The target is a transposase-like protein, or possibly one domain of it.

Target sequence: MVKEYHTSSSVSILIYHLVWVTKYRNKALDHETRRMLDRKIREILEENSCKAEALTVMPNHVHLEVAMPPWMSVTVLIKKLKGTTARWLFKQKPELREQFYHHHLWSPSYFARTVGNCSEETIKHYVETQWERPYK

Starting nanobody binder, numbered sequentially: QVQLQESGGGLVEAGGSLRLSCLGSGLPSSITSVGWFRQAPGKEREFVASINFKTGNTNYADSVKGRFTISRDNAKNTVYLQMSSLKPEDTAVYYCAGINRDFELVWGQGTQVTVSS

Backbone model:
Amino acid sequence: MVKEYHTSSSVSILIYHLVWVTKYRNKALDHETRRMLDRKIREILEENSCKAEALTVMPNHVHLEVAMPPWMSVTVLIKKLKGTTARWLFKQKPELREQFYHHHLWSPSYFARTVGNCSEETIKHYVETQWERPYK
Amino acid sequence: QVQLQESGGGLVEAGGSLRLSCLGSGLPSSITSVGWFRQAPGKEREFVASINFKTGNTNYADSVKGRFTISRDNAKNTVYLQMSSLKPEDTAVYYCAGINRDFELVWGQGTQVTVSS
Repeated sequence: MVKEYHTSSSVSILIYHLVWVTKYRNKALDHETRRMLDRKIREILEENSCKAEALTVMPNHVHLEVAMPPWMSVTVLIKKLKGTTARWLFKQKPELREQFYHHHLWSPSYFARTVGNCSEETIKHYVETQWERPYK
Repeated sequence: QVQLQESGGGLVEAGGSLRLSCLGSGLPSSITSVGWFRQAPGKEREFVASINFKTGNTNYADSVKGRFTISRDNAKNTVYLQMSSLKPEDTAVYYCAGINRDFELVWGQGTQVTVSS
């Protein structure tokens, strides 16, 4: 159960759906790369005291359901995930770096909603509309 | 069931130091990370510092960086918060919170820190 709209004086653990996409929804993440990212994302979460409830790396986006400690902000976490994975992946696979405009792996946007406050259709809509809002 | 108990609070002059302790009966096997929080009268409980038990990684609120240090002693099942260069605005009840292996939050009862000017 998630309480996005109910402010409480108590500090609690929240679970979020986080979704972010490759730059221009580029389908550059092959099977091996997706496996590498899955492992790296889980590593980053553990280093930041977070727990993956569900994680799927698709050819052009990542869907993460994450439990966070009360000292972690979702904004801080997503910036760490995107920045660390991009730098790390391009170091591991320099040839992949050249497939991306200005060497940006990820689009600057992300979707974040507490669990129970969004539907699978809302998440699908976010992913699908990233093609209609070109970054530049 | 894991229980956390804070100690080490008290009255101290501005510029002084205190070391808070958080003792847990289930450390390290049932607690994977610990955070310190504080709550001044009439204010919301706020984050101070945290430590991840697997990696040793620490994190600090901007207001305490450079003055507070969180550390862990596995042999004593204890997490410490070393506070130095204390200011009157550090006055609060300090709570430790642990995350257990089921990713549930466990709180201590709190210890009062009062910094006189």

All structures and binding outcomes here are computed predictions, not assay results.

## Variant 1

The binder's Ser50 (CDR2), which rests against target Trp71, changes to Leu. Phe103 (CDR3), nestled among target Ile13, Ser49, Cys50, Lys51, Ala67 and Met68, changes to Gly. The predicted verdict is greatly reduced binding, with no reliable pose. Glycine probably leaves a hydrophobic site empty, although Leu50 could also crowd Trp71.

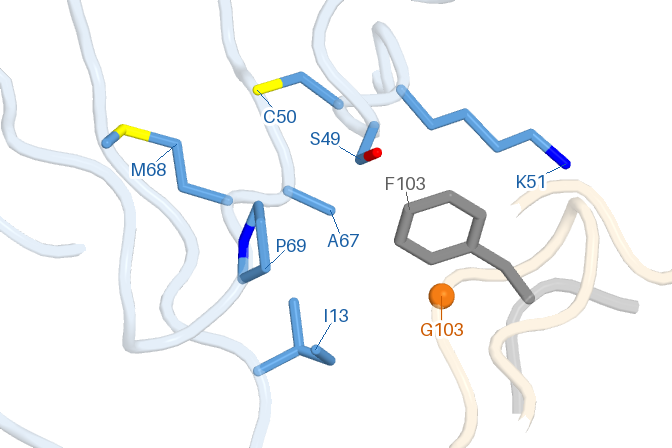
Phe103 to Gly near target Ile13, Cys50 and Met68, with the old side chain gray, the new orange and the target's residues blue. Throughout, dashed lines are the polar contacts of just the one model drawn; only those that persist from model to model count as bonds in the text.

## Variant 2

The swaps are Asn52 to Thr, at a CDR2 residue hydrogen-bonded to target Ser49, and Phe103 to Tyr. The modelled complex associates more readily, making this the parent sequence. Tyr103 keeps the ring's contacts and adds hydrogen bonds to the backbone of target Ser49 and Ala67, while Thr52 meets target Asn48. The binder's Thr32 and Ser33 gain hydrogen bonds to Ser49 and Trp71, respectively. Either swap may be responsible.

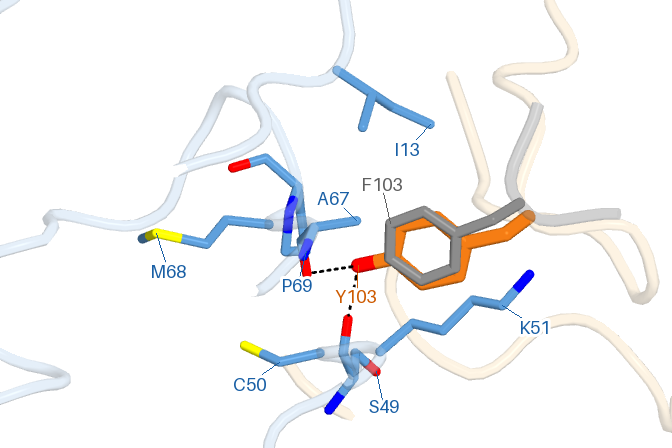
Phe103 to Tyr among target Ile13, Ser49 and Ala67.

## Variant 3

Ser33 (CDR1), hydrogen-bonded to target Trp71, changes to Asp, and Thr55 (CDR2), beside target Glu47, to Tyr. Following these swaps, predicted binding is severely impaired. Asp33 bonds to target Ser49 instead, and Tyr55 extends to target Glu46. The binder's Thr32 loses its bonds to Ser49, and Thr52 leaves Asn48, suggesting a disrupted polar network.

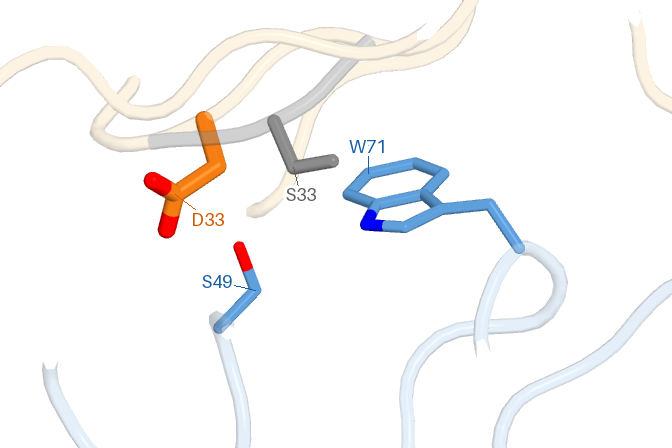
Ser33 to Asp beside target Ser49 and Trp71.

## Variant 4

Lys54 (CDR2), against target Glu47, changes to Phe, and Gly98 (CDR3), which grazes target Trp71, to Glu. Carrying both, the nanobody is predicted to be a far weaker binder than the parent sequence. Phe54 still meets Glu47, but Glu98 finds no lasting partner. Removing a positive charge near a glutamate may be costly, as may placing a carboxylate where only glycine sat.

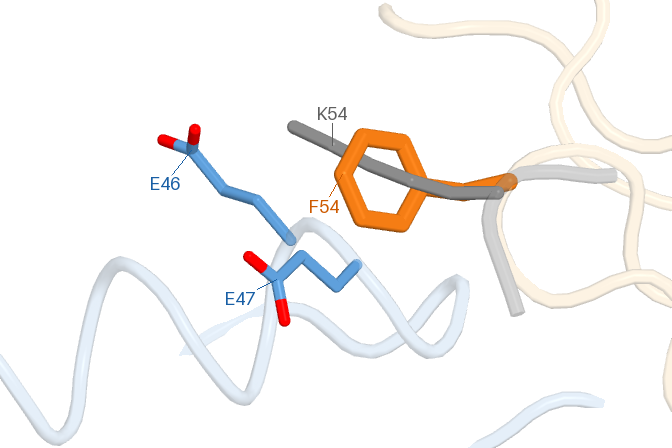
Lys54 to Phe beside target Glu46 and Glu47.

## Variant 5

Gly35 (CDR1), in marginal contact with target Trp71, changes to Leu. Tyr103 reverts to Phe, giving up the hydroxyl suited to bonding with the target backbone. This form performs far worse in the prediction and has no dependable pose. Because the starting binder accommodates Phe103, crowding by Leu35 is the likelier cause.

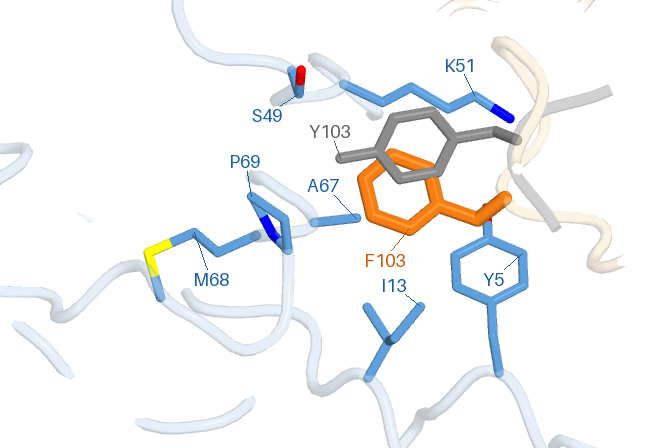
Tyr103 to Phe near target Ile13, Ser49 and Ala67.

## Variant 6

Gly35, at the edge of target Trp71, changes to Asn, and Tyr103, in the site around target Ile13 and Ala67, to Trp. The variant is expected to bind much less strongly, and no convincing complex emerges. Both swaps add bulk, and either may exceed the available space.

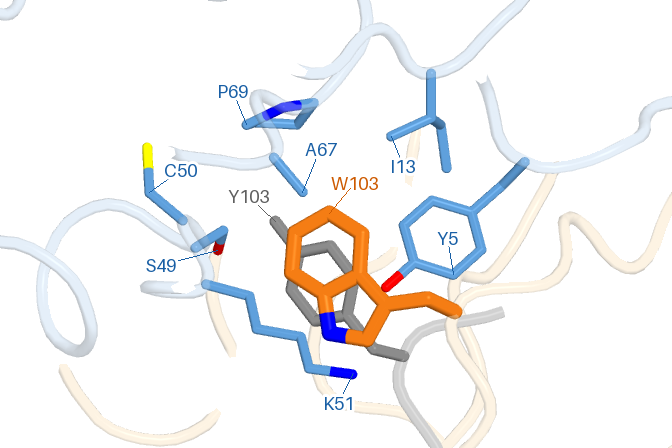
Tyr103 to Trp near target Ile13, Lys51 and Ala67.

## Variant 7

The only swap is Tyr103 to Met, replacing the ring that hydrogen-bonds to target Ser49 and Ala67. The computed verdict is improved binding, and this becomes the parent sequence. Met103 loses those bonds but keeps the same neighbours and also reaches target Pro69. A flexible hydrophobic chain probably fits this junction of strands and loops well enough to outweigh the loss.

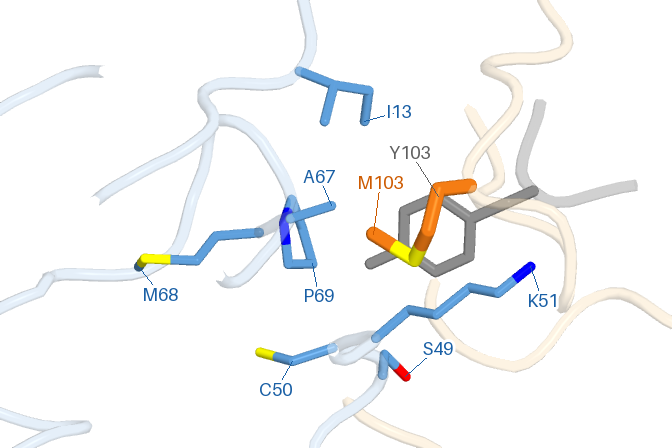
Tyr103 to Met among target Ile13, Met68 and Pro69.

## Variant 8

Ser33, which touches and hydrogen-bonds to target Trp71, changes to Tyr. The variant is predicted to associate far less readily than the parent sequence, without a credible pose. This single swap suggests there is no room for a ring beside Trp71.

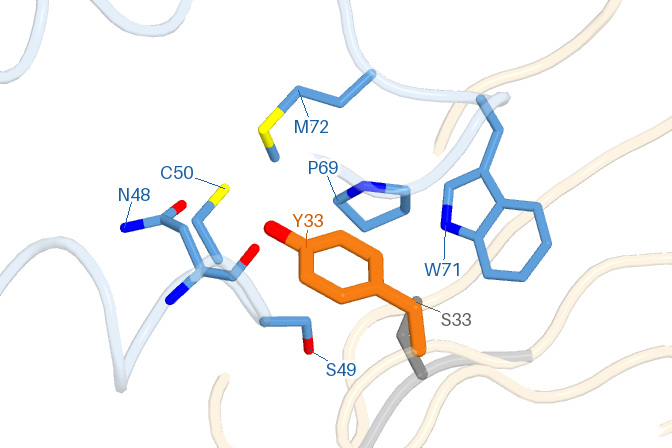
Ser33 to Tyr, overlaid on the parent pose, near target Ser49 and Trp71.

## Variant 9

Gly35, skirting target Trp71, changes to Gln, and Arg101 (CDR3), salt-bridged to target Glu46, to Tyr. Following these swaps, modelled binding is badly impaired and the pose is uncertain. The lost charge pair may matter, but Leu, Asn and Gln at position 35 all accompany the same result, hinting at a steric limit.

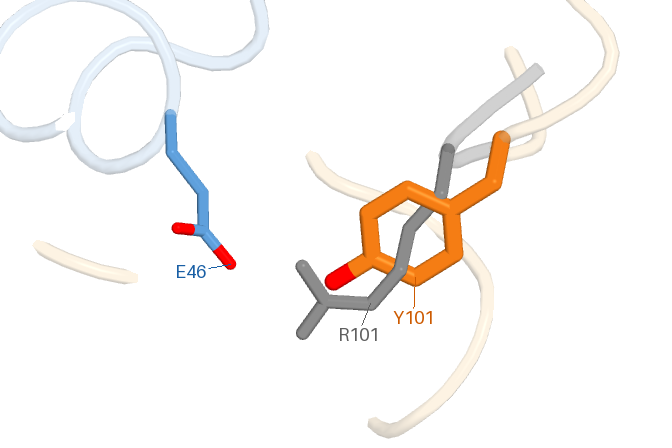
Arg101 to Tyr, overlaid on the parent pose, near target Glu46.

## Variant 10

Ser33, bonded to target Trp71, changes to Gly, and Ile99 (CDR3), against target Pro69 and Trp71, to Val. With both, the nanobody is predicted to bind about as well as the parent sequence, which is retained. Val99 keeps both partners, while Gly33 only brushes Ser49 and Trp71. The serine's hydrogen bond seems dispensable, unless Val99 offsets its loss.

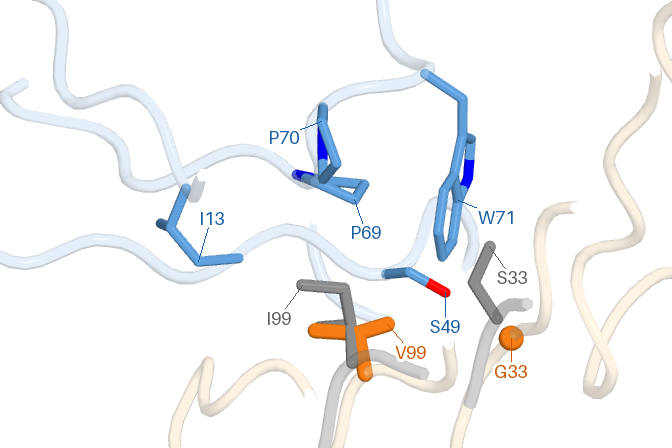
Ser33 to Gly and Ile99 to Val near target Ser49, Pro69 and Trp71.

## Variant 11

Asn57 (CDR2), on the fringe of target Asn48 and Lys80, changes to Asp, and Ile99, against Pro69 and Trp71, again to Val. This form performs better in the prediction and becomes the parent sequence. Asp57 forms a salt bridge with Lys80 on a target helix, and Val99 adds contact with target Ile13. The charge pair is a plausible cause, though neither swap is tested alone.

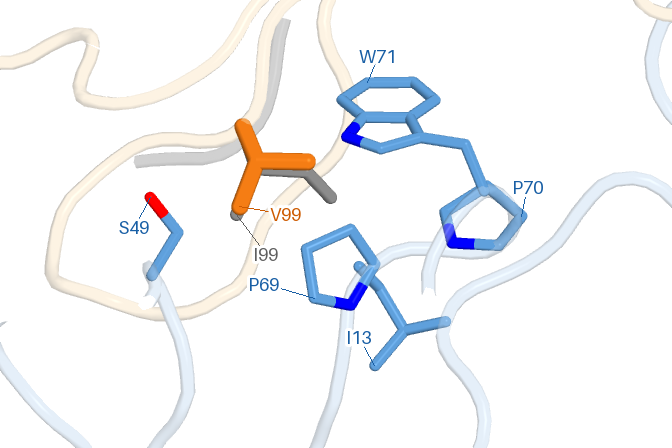
Ile99 to Val among target Ile13, Pro69 and Trp71.

## Variant 12

Ser50, against target Trp71, and Thr52, against target Asn48, both change to Ile. The variant is expected to bind less strongly. Each isoleucine keeps its partner, but the binder's Thr32 loses its backbone bond to Ser49, Ala97 leaves Trp71, and Leu105 leaves target Ser12. The added bulk may shift the binder slightly out of place.

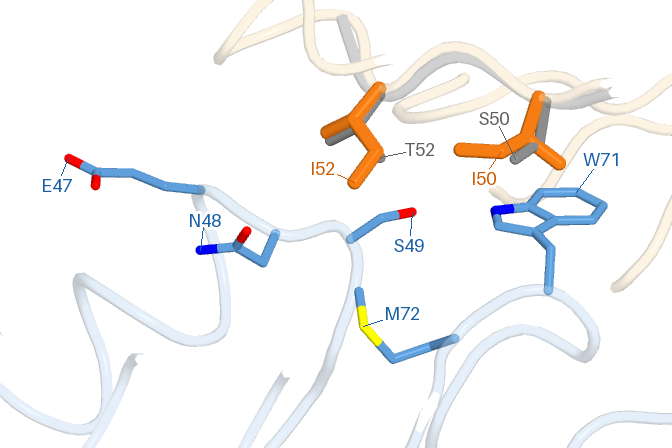
Ser50 to Ile and Thr52 to Ile near target Asn48 and Trp71.

## Variant 13

Ser33, bonded to target Trp71, changes to Tyr, and Val99, touching target Ile13, Pro69 and Trp71, to Phe. The predicted verdict is sharply reduced binding, with no trustworthy pose. Tyr33 alone has this effect in variant 8, so little can be inferred about Phe99.

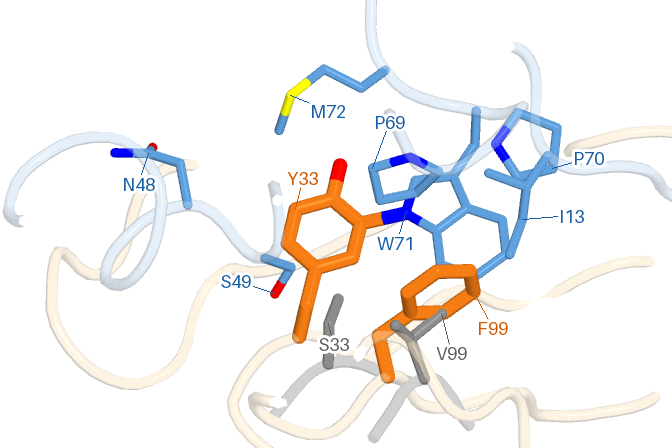
Ser33 to Tyr and Val99 to Phe around target Pro69 and Trp71.

## Variant 14

Val34 (CDR1), which grazes target Trp71, changes to Trp. Arg101, which in this parent sequence only skims target Lys51, changes to Tyr. The modelled complex associates less readily. Both new residues remain peripheral, so the contacts do not explain the decline.

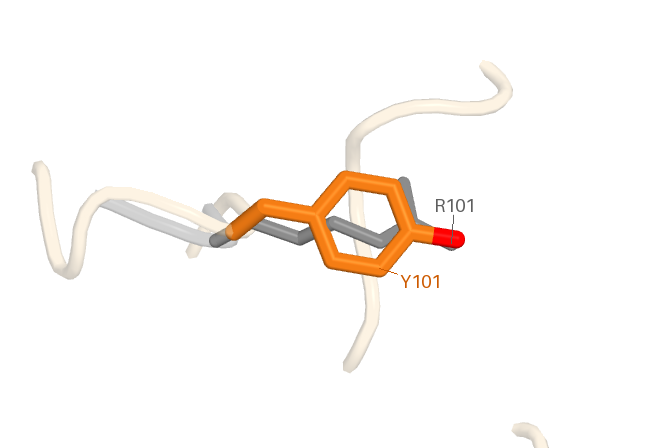
Arg101 to Tyr, with no target residue near enough to be drawn.

## Variant 15

Thr55, beside target Glu47, changes to Ile. Leu105 (CDR3), spanning target Val11, Ser12, Ile13, Pro70 and Trp71, changes to Val. Following these swaps, predicted binding is impaired. Ile55 still meets Glu47, but Val105 retains only Ile13 and Pro70. Valine is probably too short to cover these loops, although Ile55 may contribute.

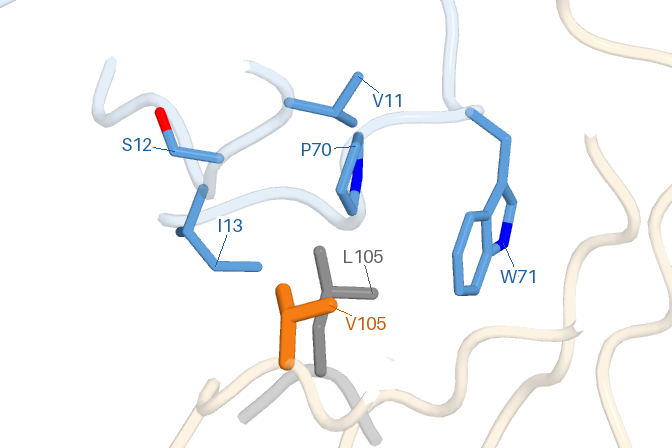
Leu105 to Val near target Val11, Ile13 and Pro70.

## Variant 16

Ser33, hydrogen-bonded to target Trp71, changes to Glu. Carrying this swap, the nanobody is predicted to be a much weaker binder. Glu33 bonds to both Ser49 and Trp71, yet the binder's Ala97 loses Trp71 and Val99 loses Ile13. The extra bonding apparently cannot repay burying a larger, charged group and loosening nearby packing.

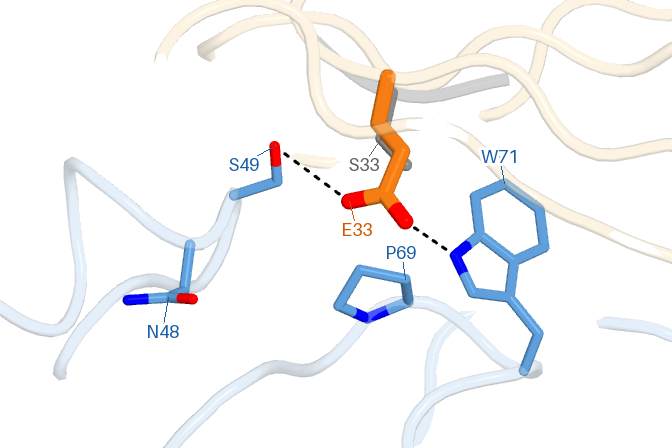
Ser33 to Glu beside target Ser49 and Trp71.

## What the predictions favor

The best design is variant 11, which carries Asn52 to Thr, Asn57 to Asp, Ile99 to Val and Phe103 to Met, and is predicted to bind far better than the starting nanobody.

Final sequence: QVQLQESGGGLVEAGGSLRLSCLGSGLPSSITSVGWFRQAPGKEREFVASITFKTGDTNYADSVKGRFTISRDNAKNTVYLQMSSLKPEDTAVYYCAGVNRDMELVWGQGTQVTVSS

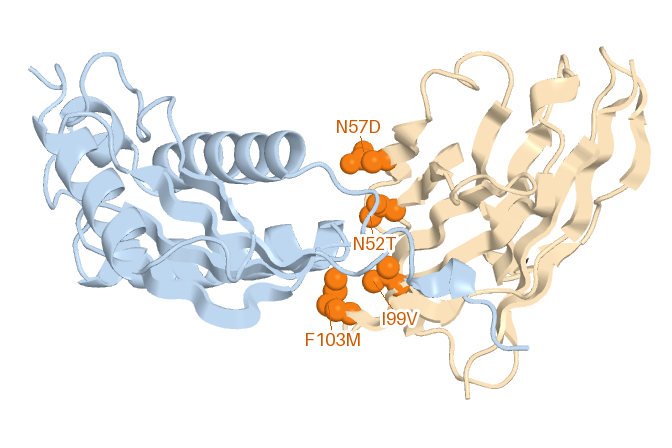
The final complex, with the target pale blue, the binder pale orange and the changed side chains as orange spheres.

The predictions favor close hydrophobic coverage of the target loops bearing Val11, Ile13, Pro69, Pro70 and Trp71. The binder supplies it through Ala97, a compact Val99, the longer Leu105 and framework residues Phe37, Phe47 and Trp107. Position 103 suits a substantial hydrophobic side chain reaching target Ala67 and Met68, with Met preferred to Tyr.

At the polar edge, the favored arrangement has the binder's Thr32 bonded to target Ser49, Thr52 against Asn48, Lys54 and Thr55 beside Glu47, and an acidic residue at 57 facing Lys80.

The predictions disfavor bulk or negative charge around target Trp71. The evidence is clearest at binder position 33, where Ser or Gly is accommodated but Tyr and Glu each sharply weaken predicted binding. Paired swaps suggest, less firmly, keeping Gly35, Ser50 and Gly98 small and leaving Leu105 at full length.